# Fitting a nanobody to the UPF0235 protein SMC1_03020

Oily side chains gain from being buried, while charges and backbone amides resist burial unless they find a partner. A binder for the bacterial UPF0235 protein SMC1_03020 has to satisfy both, on a surface where helices and loops mix these groups closely. All structures and outcomes here are computed rather than measured, with each sequence change judged by its predicted interface.

The target: MRISVRVIPGSSRSDVEPGDPWRVHVHARPAEGKANEELLQILSRHFGVARSAVRILRGHASRSKTVEIGLEDTAMAEDTR

The starting nanobody: QVQLVESGGGLVQAGGSLRLSCAASGSIVSDYVMGWYRQAPGKQRELVAAIFLGGYIAYADSVKGRFTISRDNAKNTVYLQMNSLKPGDTAVYYCNLRQVIGDEVFSYWGQGTQVTVSS

Predicted structure:
């Protein structure tokens, strides 16, 4: 699943607003690299996926990003646990 | 541990309808993601529909306007209403539940229910 994301940096709170693009509020500023890490953490919790399943495909240094969410998690073989 | 029990699959003619149900039980935290995936022979498993945190709903493009996902939180049950079925919808349909506990994601799958759409 791929989504367009607009990062809203320097926010007093973390927040996720679905849409096209998705608006994701982060505490960190986008140029610090920490904003990308915070973005991935927020999205991984929202979609219920491992952090490694959330990847920035485009726009690593931009507020406007293309993000991939891996929803086909077979790495854990979790068919009946 | 979480158990998922799927029901509602079967054989239907093209243009028909089916309703799938998936009931979850076990050690379920308050915030979880549930959805439906399908796998046709010789193809990879694909997302059909899911309800994410905050109630966001996603559909595969191929099912938009025909399928509707819903959830009864009191019963930990997710439903898939499938209308205007096409032969291309023939697949095994799997229920999925995902939950985050600490830093780990736990993913649970049902056994699958066969949906067959005849022309």
């Amino acid at each position: 699943m791929r989504i367009s994301v607009r990062v809203i940096p320097g926010s007093s709170r973390s927040d996720v607003e679905p849409g096209d693009p998705w608006r994701v509020h982060v505490h960190a500023r986008p140029a610090e690299g920490k904003a990308n890490e915070e973005l991935l953490q927020i999205l991984s919790r929202h979609f219920g996926v491992a952090r490694s399943a959330v990847r920035i495909l485009r726009g690593h240094a931009s507020r406007s990003k293309t993000v991939e969410i891996g929803l086909e998690d077979t790495a854990m073989a979790e068919d009946t646990r | 541990q979480v158990q998922l029990v799927e029901s509602g699959g079967g054989l239907v003619q093209a243009g028909g309808s089916l309703r799938l149900s998936c009931a979850a039980s076990g050690s379920i935290v308050s915030d979880y993601v549930m959805g439906w995936y399908r796998q046709a022979p010789g193809k990879q498993r694909e997302l059909v529909a899911a309800i994410f945190l905050g109630g966001y709903i996603a559909y595969a493009d191929s099912v938009k306007g025909r399928f509707t996902i819903s959830r009864d939180n009191a019963k930990n049950t997710v439903y898939l209403q499938m209308n205007s079925l096409k032969p291309g919808d023939t697949a095994v349909y799997y229920c999925n539940l995902r939950q985050v506990i600490g830093d780990e994601v736990f993913s649970y799958w049902g056994q699958g229910t066969q949906v067959t759409v005849s022309s």

Numbering runs sequentially along each chain, without an antibody scheme. Each step makes replacements in the parent, the best design so far, and is compared with it.

1. What happens with F52N in CDR2 and G102Y in CDR3? The pair is predicted to be damaging. F52 lies against the target's F47 and L71, an oily patch that probably suits asparagine poorly, while G102 has no lasting contact. The variant cannot be placed reliably, and neither replacement is isolated.

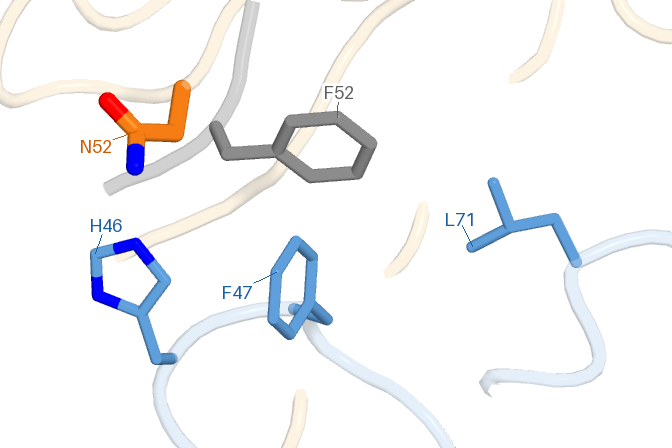
F52N, overlaid on the parent's pose near target H46, F47 and L71, with the old side chain gray, the new one orange and target residues blue. Only one of the repeated predictions is pictured each time, with dashes for its possible hydrogen bonds; the text follows the consensus of the predictions, so the two can differ.

2. How do V33F, F52Q, Y56W and S107T fare together? The prediction is again damaging, with no dependable pose. Binder V33 and S107 only graze the target, but Y56 rests on target P18, W22 and F47. Enlarging that ring while making position 52 polar may disturb the aromatic contacts, though any of the four could be responsible.

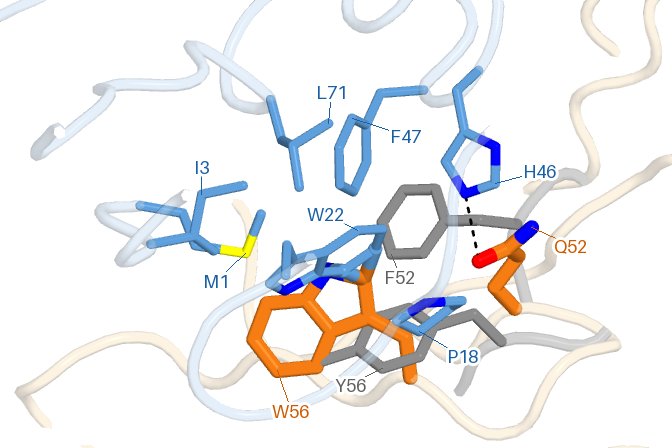
Y56W and F52Q, with target P18, W22, H46, F47 and L71.

3. What does R98Y do in CDR3? It is predicted to be advantageous, and this design becomes the parent. Arginine touches target G48, whereas tyrosine meets V49, L71, E72 and T74 and hydrogen-bonds to the A50 backbone. A ring with a polar tip plausibly suits that mixed surface. The pose shifts too, bringing binder F52 against target M1 and V49 but separating binder L53 from target H46.

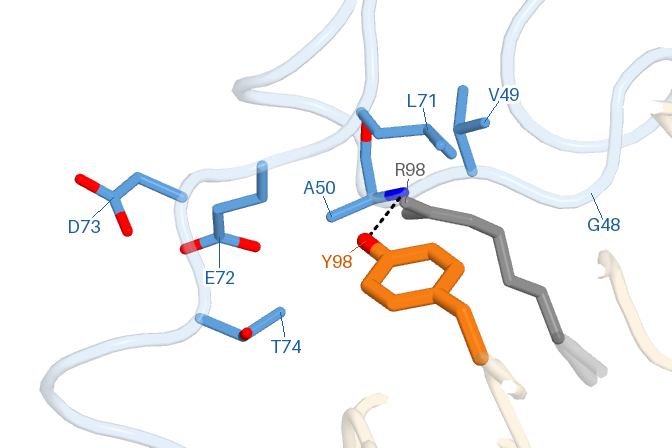
R98Y, with target G48, V49, A50, L71, E72 and T74.

4. How does Y56R play out in CDR2? The predicted effect is severely damaging. In this parent, Y56 nestles against target P18, W22, H46 and F47 and hydrogen-bonds to H46. Arginine leaves the pose uncertain, perhaps because it brings a charge to a largely nonpolar cluster of rings.

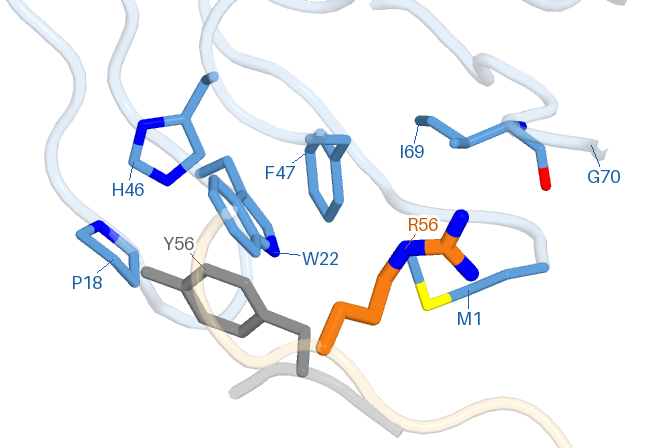
Y56R, overlaid on the parent's pose near target P18, W22, H46 and F47.

5. And Y56K? Lysine, too, is predicted to be severely damaging, and yields no trustworthy pose. Its flexible, charged chain seems a poor substitute for a flat face beside the target's P18 and W22.

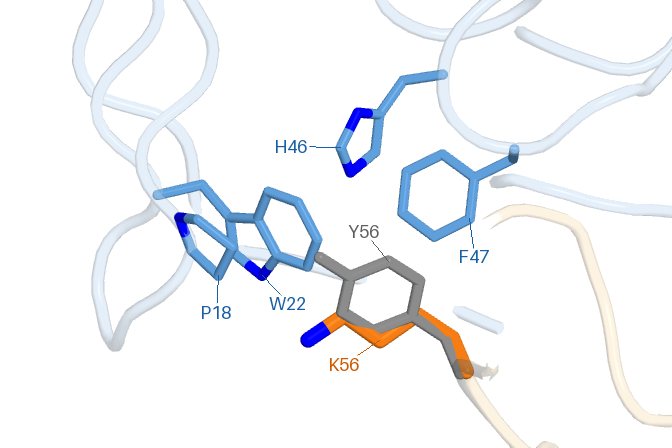
Y56K, overlaid on the parent's pose near target P18, W22, H46 and F47.

6. What about Y56F? It is predicted to be damaging, though less so than the charged replacements, and the pose is again unresolved. Phenylalanine keeps the ring but lacks the hydroxyl that can bond to target H46. Both parts of tyrosine appear to matter in this parent.

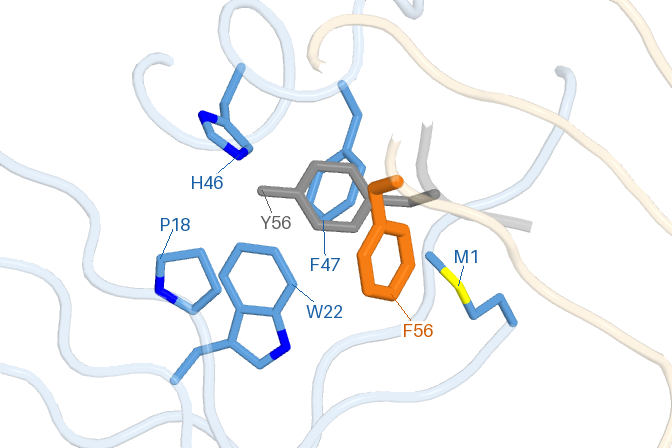
Y56F, with target M1, P18, W22, H46 and F47.

7. Where do F52L and Y98R lead? Together they are predicted to be damaging, so the step 3 design remains the parent. Leucine is smaller than the ring that spans target M1, F47, V49, I69 and L71, and arginine undoes the earlier tyrosine replacement. With no reliable pose, their effects cannot be separated.

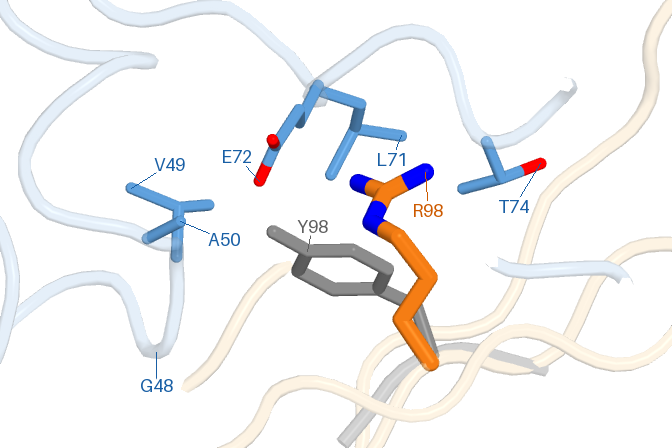
Y98R, overlaid on the parent's pose near target G48, V49, A50, L71, E72 and T74.

8. What comes of G54S in CDR2? This replacement is predicted to be highly advantageous and is carried forward. Glycine makes no persistent contact, but serine settles against target H46, hydrogen-bonding to it through side chain and backbone. A small hydroxyl seems well suited to anchoring the loop beside histidine. The pose moves: binder Y56 gives up its bond to H46, and the nanobody's framework gains contacts with target E72 and M76.

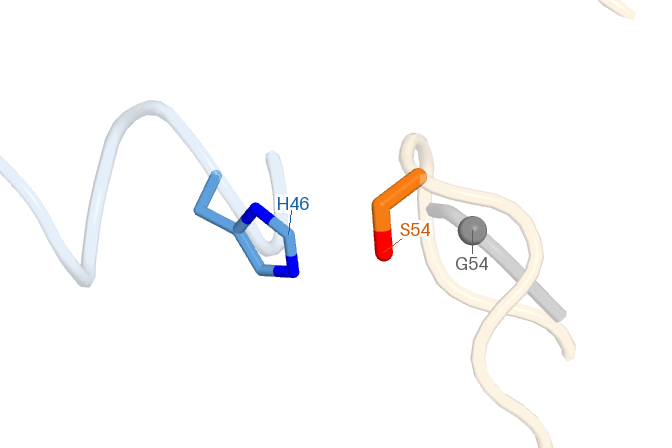
G54S, with target H46.

9. How does the set A58K, Y98R, F106Y and Y108R perform? It is predicted to be advantageous, and all four enter the parent. K58 reaches target M1 and L71. R98 trades tyrosine's broad contacts for a hydrogen bond to the target's G48 backbone. R108 leaves target T80 for a salt bridge with D79, which Y106 merely brushes. The pose shifts again, and no single replacement can claim the gain.

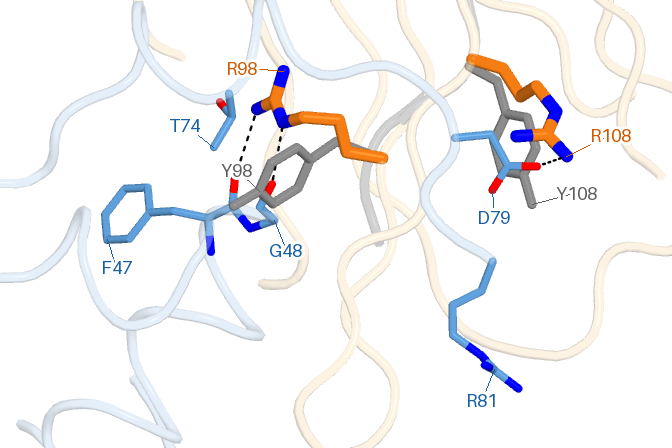
Y98R and Y108R, with the old binder overlaid on the new pose near target G48, T74 and D79.

10. What follows from V29L in CDR1 and K58F in CDR2? The prediction is advantageous, and both are kept. Position 29 makes no sustained contact either way. F58 loses lysine's contact with target M1 but stays on L71, a natural partner for an uncharged ring, and framework Y37 gains a hydrogen bond to target T74. F58 is the more obvious explanation, but it is not tested alone.

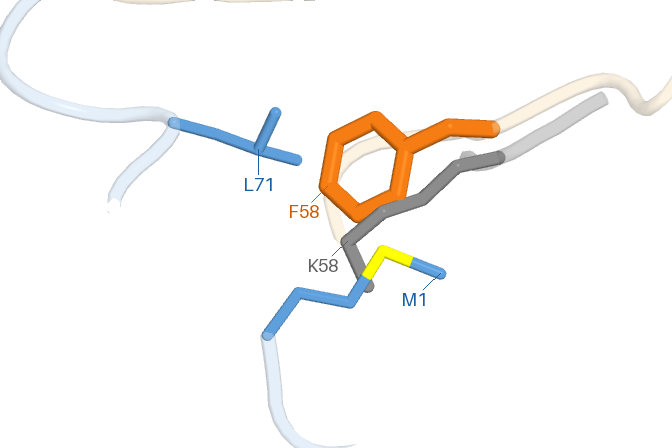
K58F, with target M1 and L71.

11. What is the effect of R108Y? It is predicted to be tolerated, with no real change, so the parent stays. By now R108 only skims target D79 and R81, and tyrosine leans on T80 instead. Binder D103 gains a salt bridge with target R51, while binder V105 loses a hydrogen bond to T80. The charge at 108 appears dispensable.

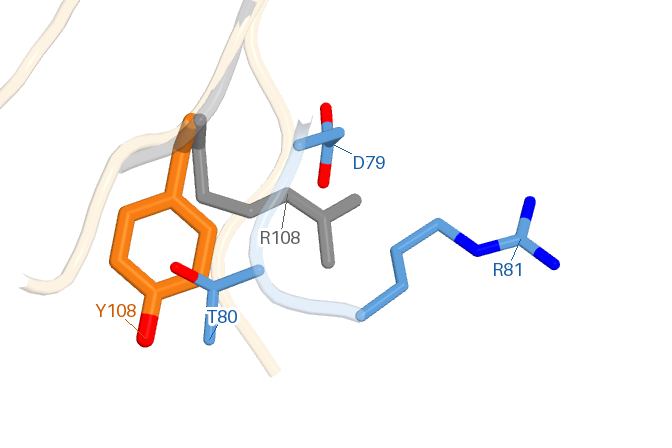
R108Y, with target D79, T80 and R81.

12. How does the design respond to V33G in CDR1? A strongly damaging effect is predicted. Valine sits against target F47 and G48, and glycine loses both contacts. Farther away, binder Y37 and R45 lose their hydrogen bonds to target T74 and A75, suggesting that this small branched side chain helps seat the whole nanobody.

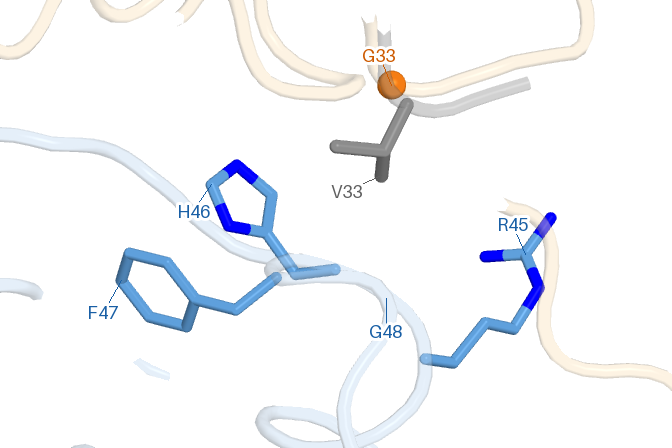
V33G, with target R45, H46, F47 and G48.

13. What do F52Q and R108N do together? They are predicted to be strongly damaging. Glutamine still touches target H46 and F47 but misses L71, and N108 has no lasting contact. Framework bonds to target T74 and A75 also vanish. Since position 108 accepts tyrosine, the lost ring at 52 is the likelier cause, though it is not isolated.

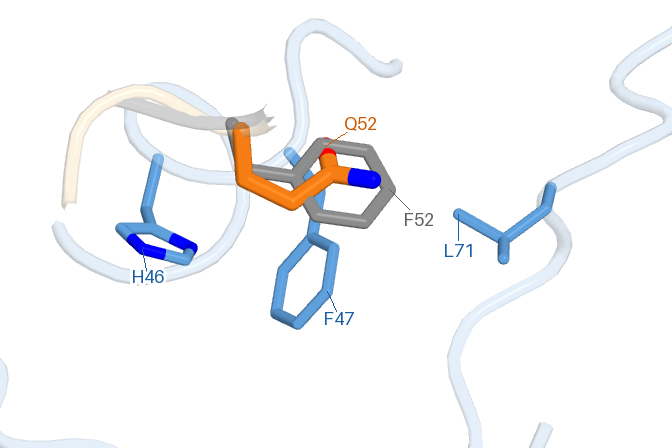
F52Q, with target H46, F47 and L71.

14. What about Y106W in CDR3? The larger ring is predicted to be tolerated, bringing no clear gain, and is not kept. Both side chains rest on target T80, so the extra surface apparently finds nothing more to grip.

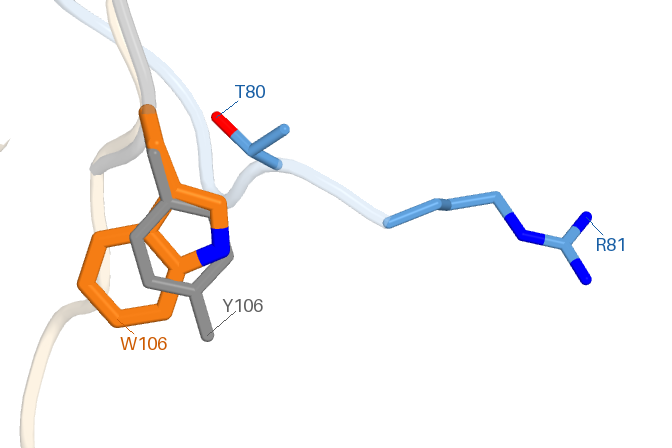
Y106W, with target T80 and R81.

15. How do F52D, Y56H, V100T and S107R work out? The combination is predicted to be very damaging, despite new polar contacts in a shifted pose. D52 hydrogen-bonds to target H46, T100 bonds to the backbone of target S44 and V49, and R107 pairs with target D73. However, position 52 loses target L71, position 56 loses M1, and position 107 loses its backbone bonds to T80. The new bonds apparently cannot repay those losses, although the blame cannot be assigned to one replacement.

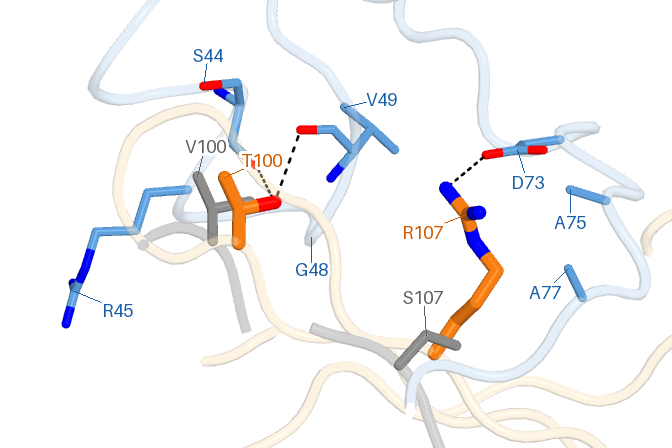
V100T and S107R, with target S44, R45, G48, V49 and D73.

16. What does S54G do? It is predicted to be strongly damaging. Serine touches target P18 and hydrogen-bonds to H46, while glycine holds neither. Binder F52 also loses H46, and the framework bonds to target T74 and A75 disappear. This mirrors step 8 and supports serine's role as an anchor.

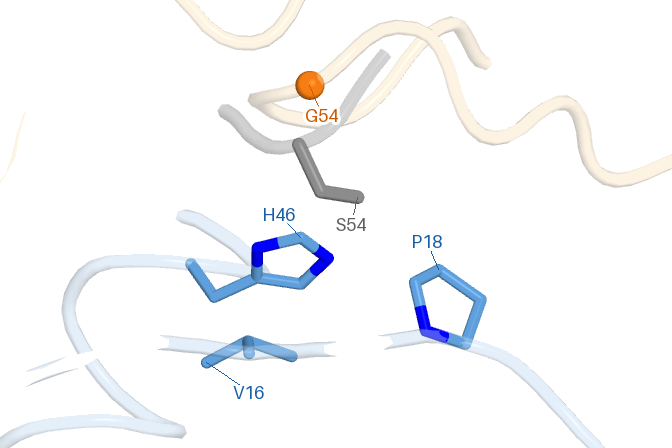
S54G, with target V16, P18 and H46.

The best design overall comes from step 10. It differs from the start by V29L, G54S, A58F, F106Y and Y108R, and its modelled interface is confident and much improved.

Its sequence: QVQLVESGGGLVQAGGSLRLSCAASGSILSDYVMGWYRQAPGKQRELVAAIFLSGYIFYADSVKGRFTISRDNAKNTVYLQMNSLKPGDTAVYYCNLRQVIGDEVYSRWGQGTQVTVSS

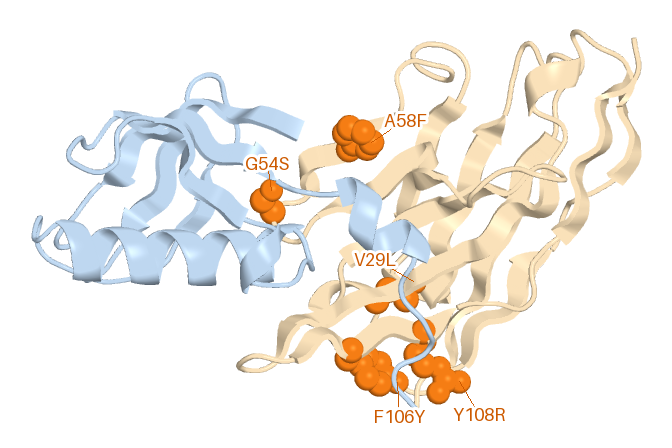
The final complex, with the target pale blue, the binder pale orange and side chains that differ from the start as orange spheres.

The predictions favor a binder that combines nonpolar cover with a small polar anchor. Around the target's H46, F47 and G48, that means serine at 54, phenylalanine at 52 and valine at 33. Tyrosine at 56 covers target M1, P18 and W22, while F58 and framework L47 join F52 on target L71. Serine 54, valine 33 and tyrosine 56 have the clearest support, because each is tested alone.

Toward the target's C-terminus, the modelled grip relies more on hydrogen bonds: binder Y37 to T74, binder R45 and W109 to the backbone around A75 to D79, and the CDR3 backbone to T80. Position 98 depends on context, with tyrosine favored early and arginine bonding to target G48 in the final pose. Positions 106 and 108 each accept an alternative side chain.

The predictions argue against glycine at 33 or 54 and a positive charge at 56. Every design that gives up F52 also fares worse, though always with other replacements alongside.